Mutations in a nanobody designed against bacterial ribosomal protein bS18

The target is the bacterial small ribosomal subunit protein bS18: MRRKQRKRAKPPVDLRFDYKEPESFRSYITEHGKIIPRRVTGLNTFQQRQLTTAVKQARVLAFLPFTTKHISRGEV

The starting binder is a nanobody (VHH), numbered sequentially along its chain: QVQLVESGGGLVQAGGSLRLSCAASGSISGIINMGWYRQAPGKQRELVATIERSGYTNYADSVKGRFTISRDNAKNTVYLQMNSLKPEDTAVYYCRHYLRERGWFYDYWGQGTQVTVSS

The two are predicted to dock like this:
């Protein structure tokens, strides 16, 4: 096994997205706070909708800003 | 590269206990979900217990109340405490780490550890 074979990981079926707990979806948003599209996440349609709902609820209820400032250098 | 090393499997009498450990080698950031799956002969691999980065846990109905998943963040190790074992728990137990690193999603699996529960 000389080189890594890239294979799209299959997301666990039990993933949970909680708007009160941004760590539950933090890996599915970009450094700039945008929701990662389904083609990249590999989530099924139901999971992606749950992710989107949780992120949007977290933004509205001030559990998550619209951009994530701590991922990289400051944003302008 | 991440390598997963399972330990703690073996032969045990019904009603007994075992503790499985899964240690990850290498640098792992971006952990999303970790856990244990099992496969009995002639059956499909099934979820046993998982723990999310946040600490939220999920269990298969067949193991609720008997199995406990936990982790040691400092050691990149996940544990499965299995109590009140039944012959139906006999299987190869696989550790899984699911993570995101540098924009890509990866899953890593251990080679498996045999758990045999005799009546």
């Amino acid at each position: 096994m000389r080189r890594k074979q890239r294979k799209r990981a299959k997301p666990p079926v039990d993933l949970r997205f909680d708007y009160k707990e941004p760590e539950s979806f933090r890996s599915y948003i970009t450094e700039h706070g945008k929701i990662i599209p389904r083609r990249v996440t590999g989530l099924n349609t139901f999971q992606q909708r749950q992710l989107t709902t949780a992120v949007k609820q977290a933004r509205v209820l001030a559990f998550l800003p619209f951009t994530t400032k701590h991922i990289s250098r400051g944003e302008v | 590269q991440v390598q997963l090393v399972e330990s703690g499997g073996g032969l045990v009498q019904a009603g007994g206990s075992l503790r499985l450990s899964c240690a990850a080698s290498g640098s792992i950031s971006g952990i999303i979900n970790m856990g244990w799956y099992r496969q009995a002969p002639g059956k499909q691999r099934e979820l046993v217990a998982t723990i999310e980065r946040s600490g939220y846990t999920n269990y298969a109905d067949s193991v609720k109340g008997r199995f406990t998943i936990s982790r040691d963040n400092a050691k990149n190790t996940v544990y499965l405490q299995m109590n009140s074992l039944k012959p139906e728990d006999t299987a190869v137990y696989y550790c899984r780490h699911y993570l995101r690193e540098r924009g890509w999603f990866y899953d890593y699996w251990g080679q498996g550890t045999q758990v045999t529960v005799s009546s």

Every structure and outcome below reflects how a predictive model sees the interface, and none is a laboratory measurement.

Step 1 introduces R53F in CDR2 and scores below the starting design, which remains the incumbent. Binder R53 forms a salt bridge with target E23 while lying near the like charge of target R26. The variant cannot be placed reliably on the target, possibly because a phenyl ring offers the E23 carboxylate no polar partner.

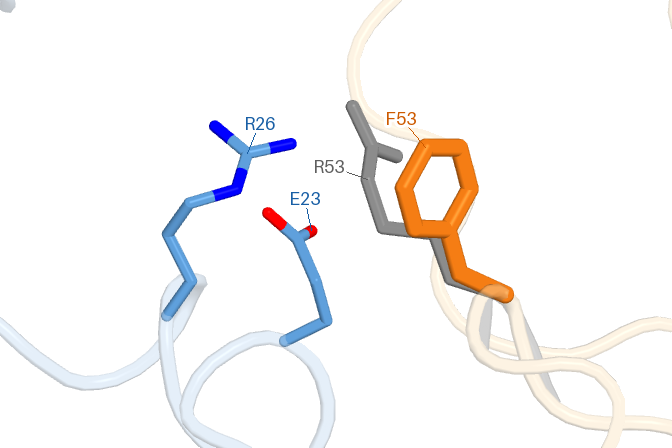
R53F overlaid on the earlier pose near target E23 and R26, with the old side chain gray, the new one orange and target residues blue. The close-ups each come from a single predicted structure, whose polar contacts are dashed; some don't hold up in repeat predictions, and the text doesn't count them.

Step 2, W104R+F105Y in CDR3, is predicted to weaken binding and is dropped. Binder W104 has no persistent target contact at this stage, whereas F105 rests against target Y28, V40 and T41. The variant's pose is uncertain. Either the added charge near a basic target or the added hydroxyl on a packed ring could be responsible.

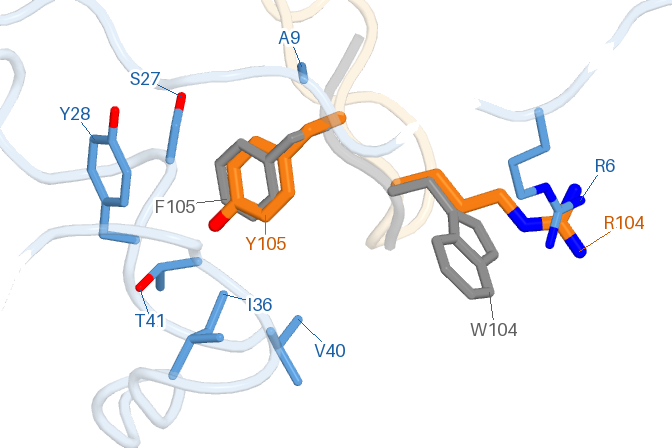
W104R+F105Y overlaid on the earlier pose, with target residues including Y28, V40 and T41.

Step 3 tests T50E in CDR2, which is inferior by the score and is not retained. Binder T50 touches target D14 and hydrogen-bonds to it. Glutamate yields no dependable pose, plausibly because it replaces a small hydrogen-bond donor with a longer, negative side chain beside another carboxylate.

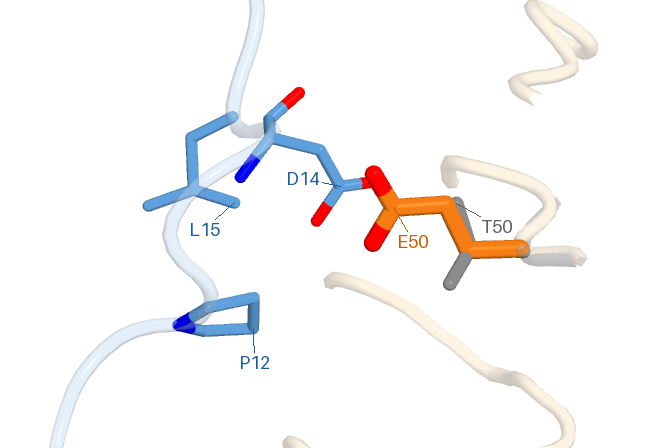
T50E overlaid on the earlier pose beside target P12, D14 and L15.

Step 4 combines E52Q+R53S in CDR2, scores far above the starting design and becomes the incumbent. Binder Q52 gives up the salt bridge of E52 with target R16, but keeps the hydrogen bond to its backbone and packs against target L15 and R16. Binder S53 replaces the salt bridge to target E23 with a hydrogen bond and close contact, and no longer brings a positive charge near target R26. Binder S54 also settles against target E23 and S24. Neutral side chains may let the loop fit more closely, although neither mutation can be credited alone.

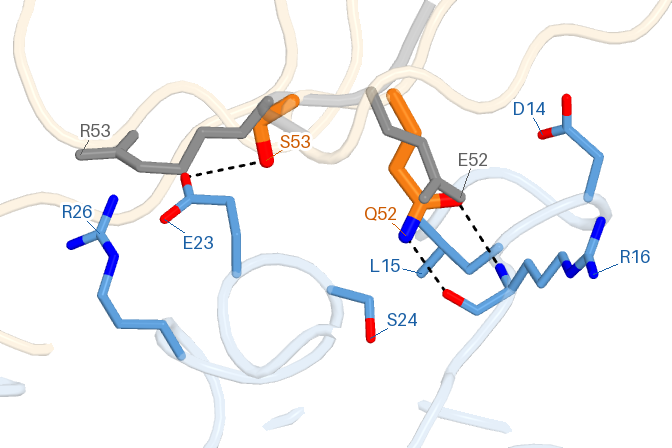
E52Q+R53S with target residues including L15, R16, E23, S24 and R26.

In step 5, the CDR1 mutation I32V is expected to reduce affinity and is discarded. Binder I32 reaches target S27 and Y28, but the shorter valine reaches only Y28. The hydrogen bond from binder S53 to target E23 also disappears, suggesting that isoleucine helps to seat the neighboring loop.

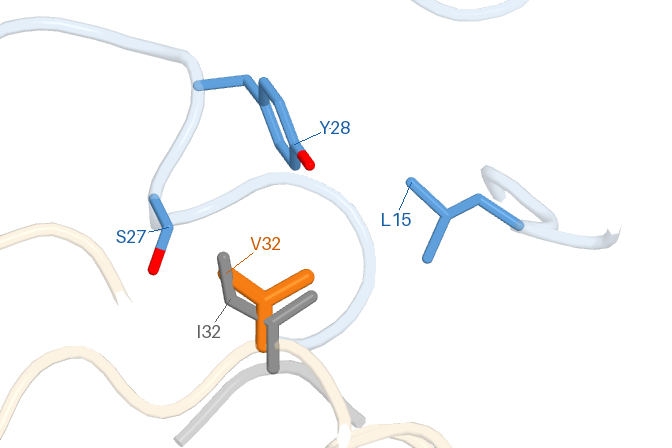
I32V beside target L15, S27 and Y28.

Step 6, I32V+F105I, falls far below the incumbent and has no reliable pose. Binder F105 ordinarily packs against target Y28, V40 and T41 and shares a main-chain hydrogen bond with target A9. Since I32V alone costs less, F105I appears to add to the loss. Shrinking both side chains that meet target Y28 probably leaves this patch poorly covered.

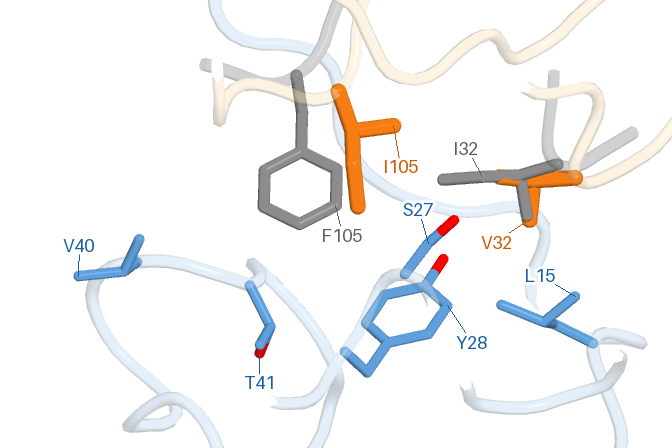
I32V+F105I with target L15, S27, Y28, V40 and T41.

Step 7 applies S53R+Y56I in CDR2 and is predicted to weaken binding, so the incumbent stands. Binder R53 recovers its salt bridge with target E23, along with its proximity to target R26. Binder I56 still touches target R16 but loses the tyrosine's packing and hydrogen bond with target D18, and binder Q52 stops packing on R16. New contacts from binder I32 to target L15 and binder Y98 to target K10 evidently do not compensate.

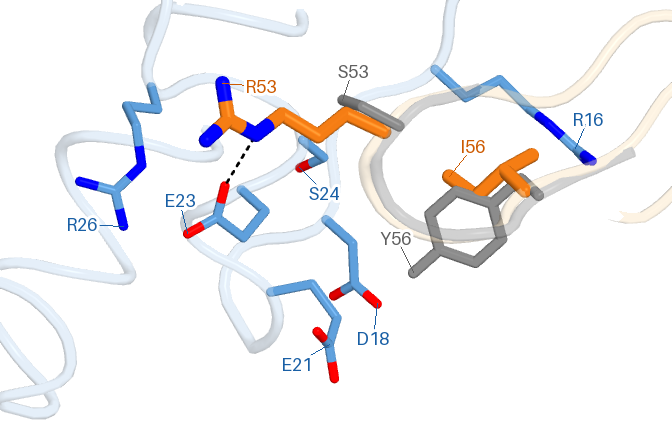
S53R+Y56I with target residues including R16, D18, E23 and R26.

Step 8, S53T+R102G, is superior by the score, and both mutations are carried forward. Binder T53 preserves the hydrogen bond to target E23, and position 102 in CDR3 has no stable target contact before or after. The gains lie elsewhere in CDR3: binder R100 hydrogen-bonds to the backbone of target I29, binder E101 forms a salt bridge with target R6, and binder W104 meets target V40. Glycine may let the loop adjust while removing a positive charge, but its effect is not separated from that of threonine.

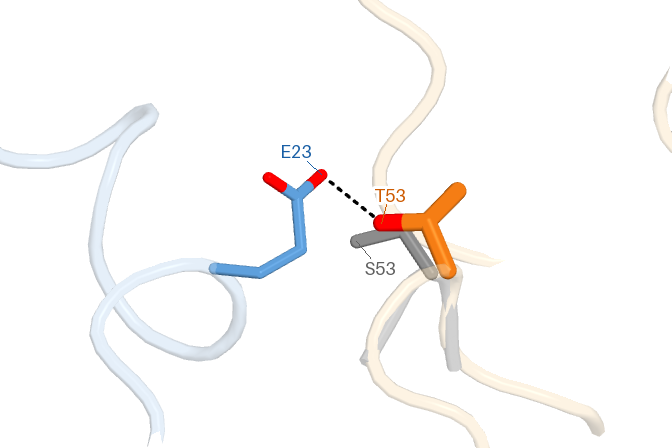
S53T next to target E23.

Step 9 makes Y98N+Y108P in CDR3 and is expected to reduce affinity sharply; neither mutation is kept. In the incumbent, binder Y98 lies against target A9, P11 and P12, and binder Y108 against target R6. The variant has no trustworthy pose. Aromatic rings pack well on prolines, so asparagine is probably a poor substitute, and the new proline may also distort the base of the loop.

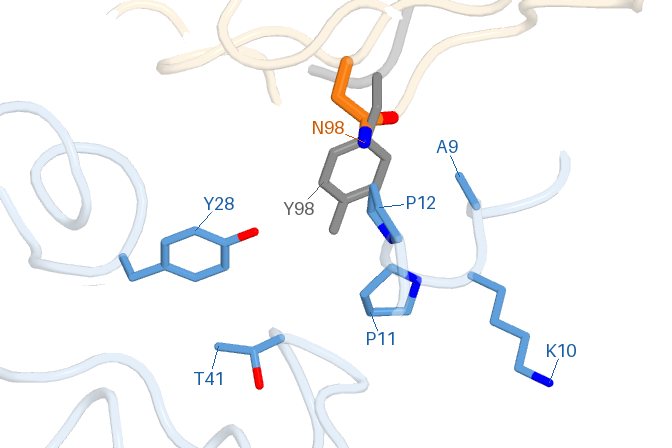
Y98N overlaid on the earlier pose, with target residues including A9, P11 and P12.

The step 10 variant, Q52D+Y98D, also scores far below the incumbent and cannot be positioned with confidence. It alters binder Q52, which engages target L15 and R16, and removes the binder ring that covers target A9, P11 and P12. Short, charged aspartates seem ill suited to these packing roles despite the target's many basic residues, though their separate costs are unknown.

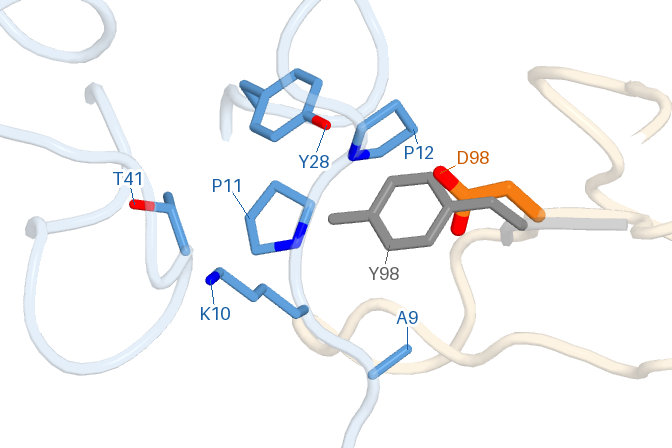
Y98D overlaid on the earlier pose near target A9, K10, P11 and P12.

Step 11, Y56S+F105Q, is greatly inferior by the score and is set aside. Binder Y56 now packs on and hydrogen-bonds to target R16, while binder F105 covers target Y28, V40 and T41. No reliable pose emerges with the polar replacements, which may reflect the loss of aromatic surface from CDR2, CDR3 or both.

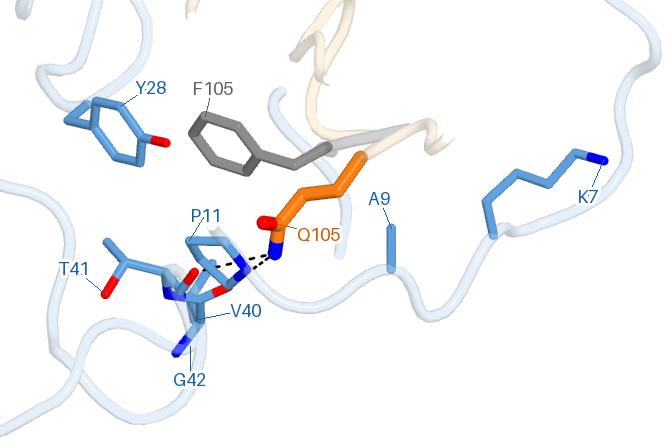
F105Q with target residues including A9, Y28, V40 and T41.

Step 12 tests Y98F alone, and the mutation is predicted to weaken binding substantially. Binder F98 keeps the contacts with target A9, P11 and P12 and adds target K10, so the contacts do not explain the drop. The hydroxyl is the only chemical difference and appears to matter, although it shows no hydrogen bond to the target. Tyrosine stays.

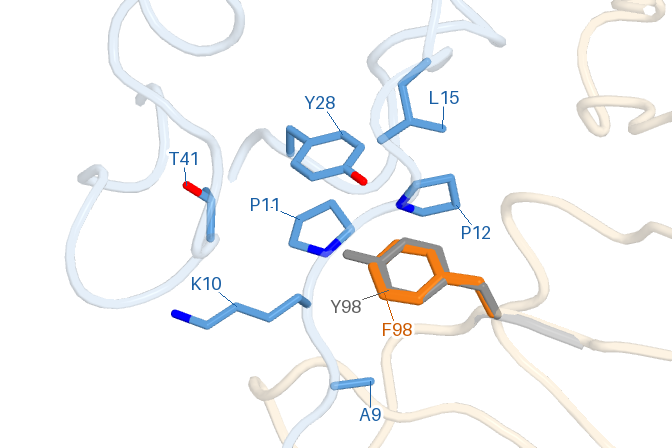
Y98F with target residues including A9, K10, P11 and P12.

In step 13, Y98S+D107E scores far below the incumbent and is rejected. Binder S98 retains only target P12. Binder E107 still touches target A9, but a main-chain hydrogen bond with target K7 replaces the backbone-mediated bond of D107 to target R6. The pose shifts: binder I32 leaves target S27 and Y28 for L15, binder R100 gains contacts with S27 and Y28, and binder S54 loses target S24. This is consistent with binder Y98 anchoring the pose, though D107E may contribute.

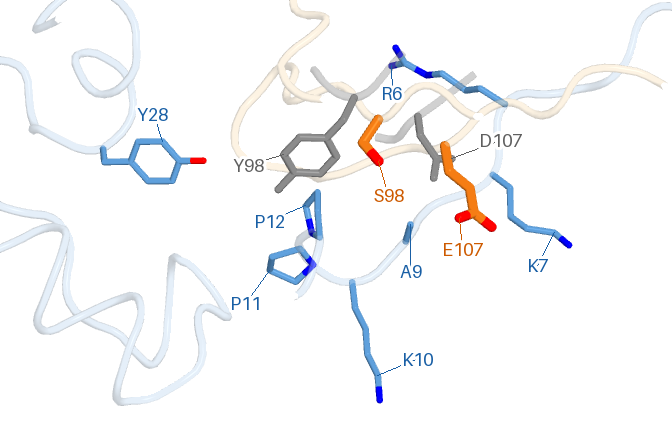
Y98S+D107E with target residues including R6, K7, A9, P11 and P12.

Step 14 introduces T57D in CDR2 and scores about level with the incumbent, which is retained. Neither side chain has a lasting contact with the target, which probably explains the tolerance. The backbone-mediated hydrogen bond between binder D107 and target R6 disappears without evident cost.

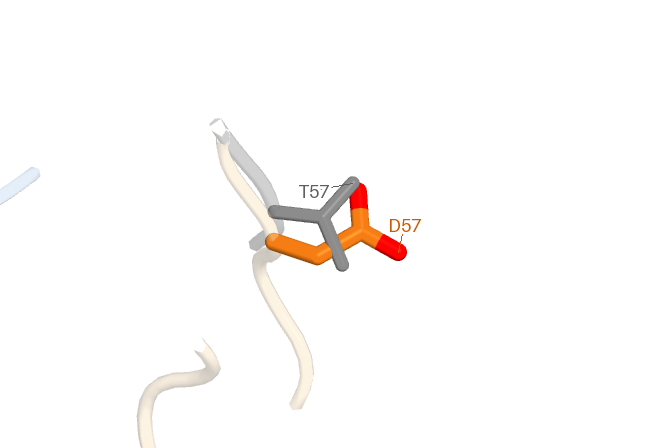
T57D, with no target residue close enough to be drawn.

Step 15, W104E, is expected to reduce affinity and is not adopted. Binder W104 by now packs against target R8 and V40, whereas glutamate only grazes R8. The hydrogen bond from binder R100 to the backbone of target I29 is also lost. In this pose, the broad indole surface appears more useful than a charge complementary to the target's arginine.

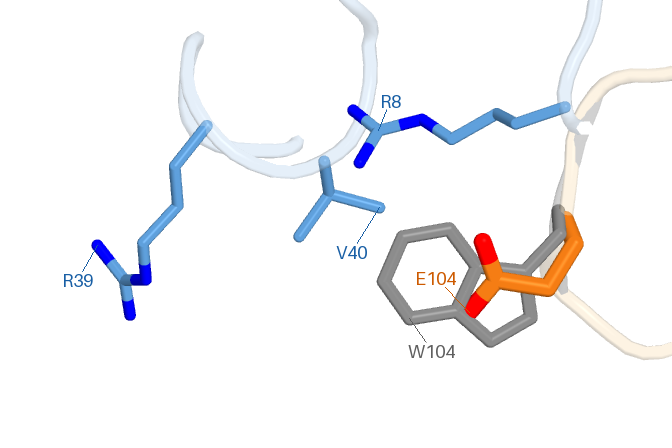
W104E near target R8, R39 and V40.

Step 16 pairs Y56L+N58D in CDR2 and is inferior to the incumbent by the score. Binder L56 keeps the packing on target R16 but not the hydrogen bond, and binder Q52 stops packing on R16. Binder D58 still touches target D14, but a like-charge approach replaces the hydrogen bond made by asparagine. Either mutation could account for the decline, and neither is kept.

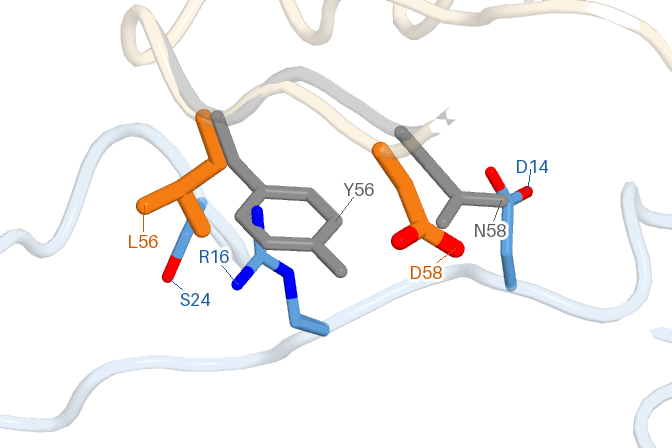
Y56L+N58D with target D14, R16 and S24.

Step 17, N58W+R100L, is predicted to weaken binding markedly and is discarded. In the incumbent, binder N58 hydrogen-bonds to target D14, while binder R100 bonds to the backbone of target S27 and I29 and packs against S27 and I36. The variant's placement is uncertain. Tryptophan may be too bulky beside target D14, and leucine has no side-chain donor for the backbone bonds.

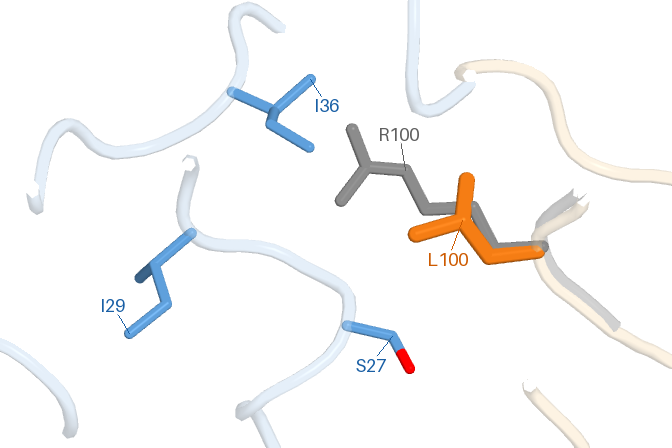
R100L near target S27, I29 and I36.

Step 18 makes N33H in CDR1, which is expected to enhance affinity and becomes the incumbent. Binder N33 touches only target P12, whereas histidine also packs against target D14 and L15 and hydrogen-bonds to D14. Its ring seems to fill more space while supplying a donor for the carboxylate. The variant comes out ahead despite losing the hydrogen bond from binder R100 to the backbone of target I29.

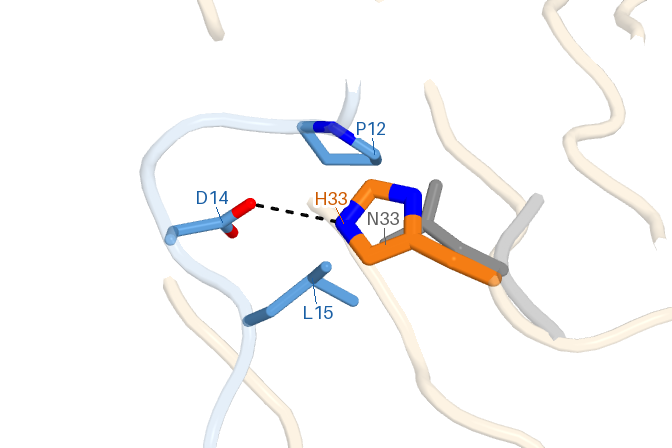
N33H beside target P12, D14 and L15.

The best design overall carries N33H+E52Q+R53T+R102G, scores far above the start and has a confidently predicted interface.

Its sequence is: QVQLVESGGGLVQAGGSLRLSCAASGSISGIIHMGWYRQAPGKQRELVATIQTSGYTNYADSVKGRFTISRDNAKNTVYLQMNSLKPEDTAVYYCRHYLREGGWFYDYWGQGTQVTVSS

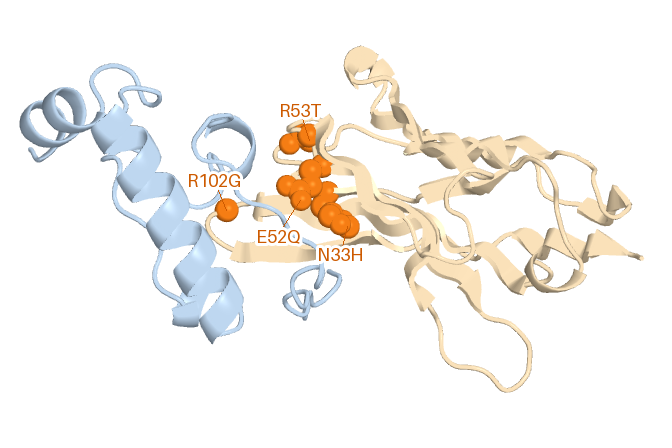
The final complex, with the target pale blue, the binder pale orange and the side chains that differ from the start as orange spheres.

Against bS18, the predictions favor aromatic and aliphatic packing along the target's N-terminal loop and the patch around Y28. Tyrosine at binder position 98 covers target A9, P11 and P12, and even phenylalanine is a poor replacement. Binder I32 suits target S27 and Y28 better than valine does, and binder W104 covers target R8 and V40. Binder F105 on target Y28, V40 and T41 and binder Y56 on target R16 also appear worth keeping, although they are only ever changed alongside another position.

Around target D14, the predictions favor uncharged hydrogen-bond donors, supplied by binder H33, T50 and N58. The higher-scoring designs pair glutamine at binder position 52, facing target L15 and R16, with a small hydroxyl side chain at 53, near target E23. In CDR3, binder R96 and R100 bond to the target backbone at K10 and S27, and binder E101 pairs with target R6; glycine at 102 accompanies a gain without contacting the target itself.

The predictions disfavor acidic side chains beside target D14, bulky residues at binder position 53, and smaller replacements for the interface aromatics. Although the target is rich in basic residues, no added acidic residue improves the score, and close packing with well-placed hydrogen bonds appears to count for more than complementary charge.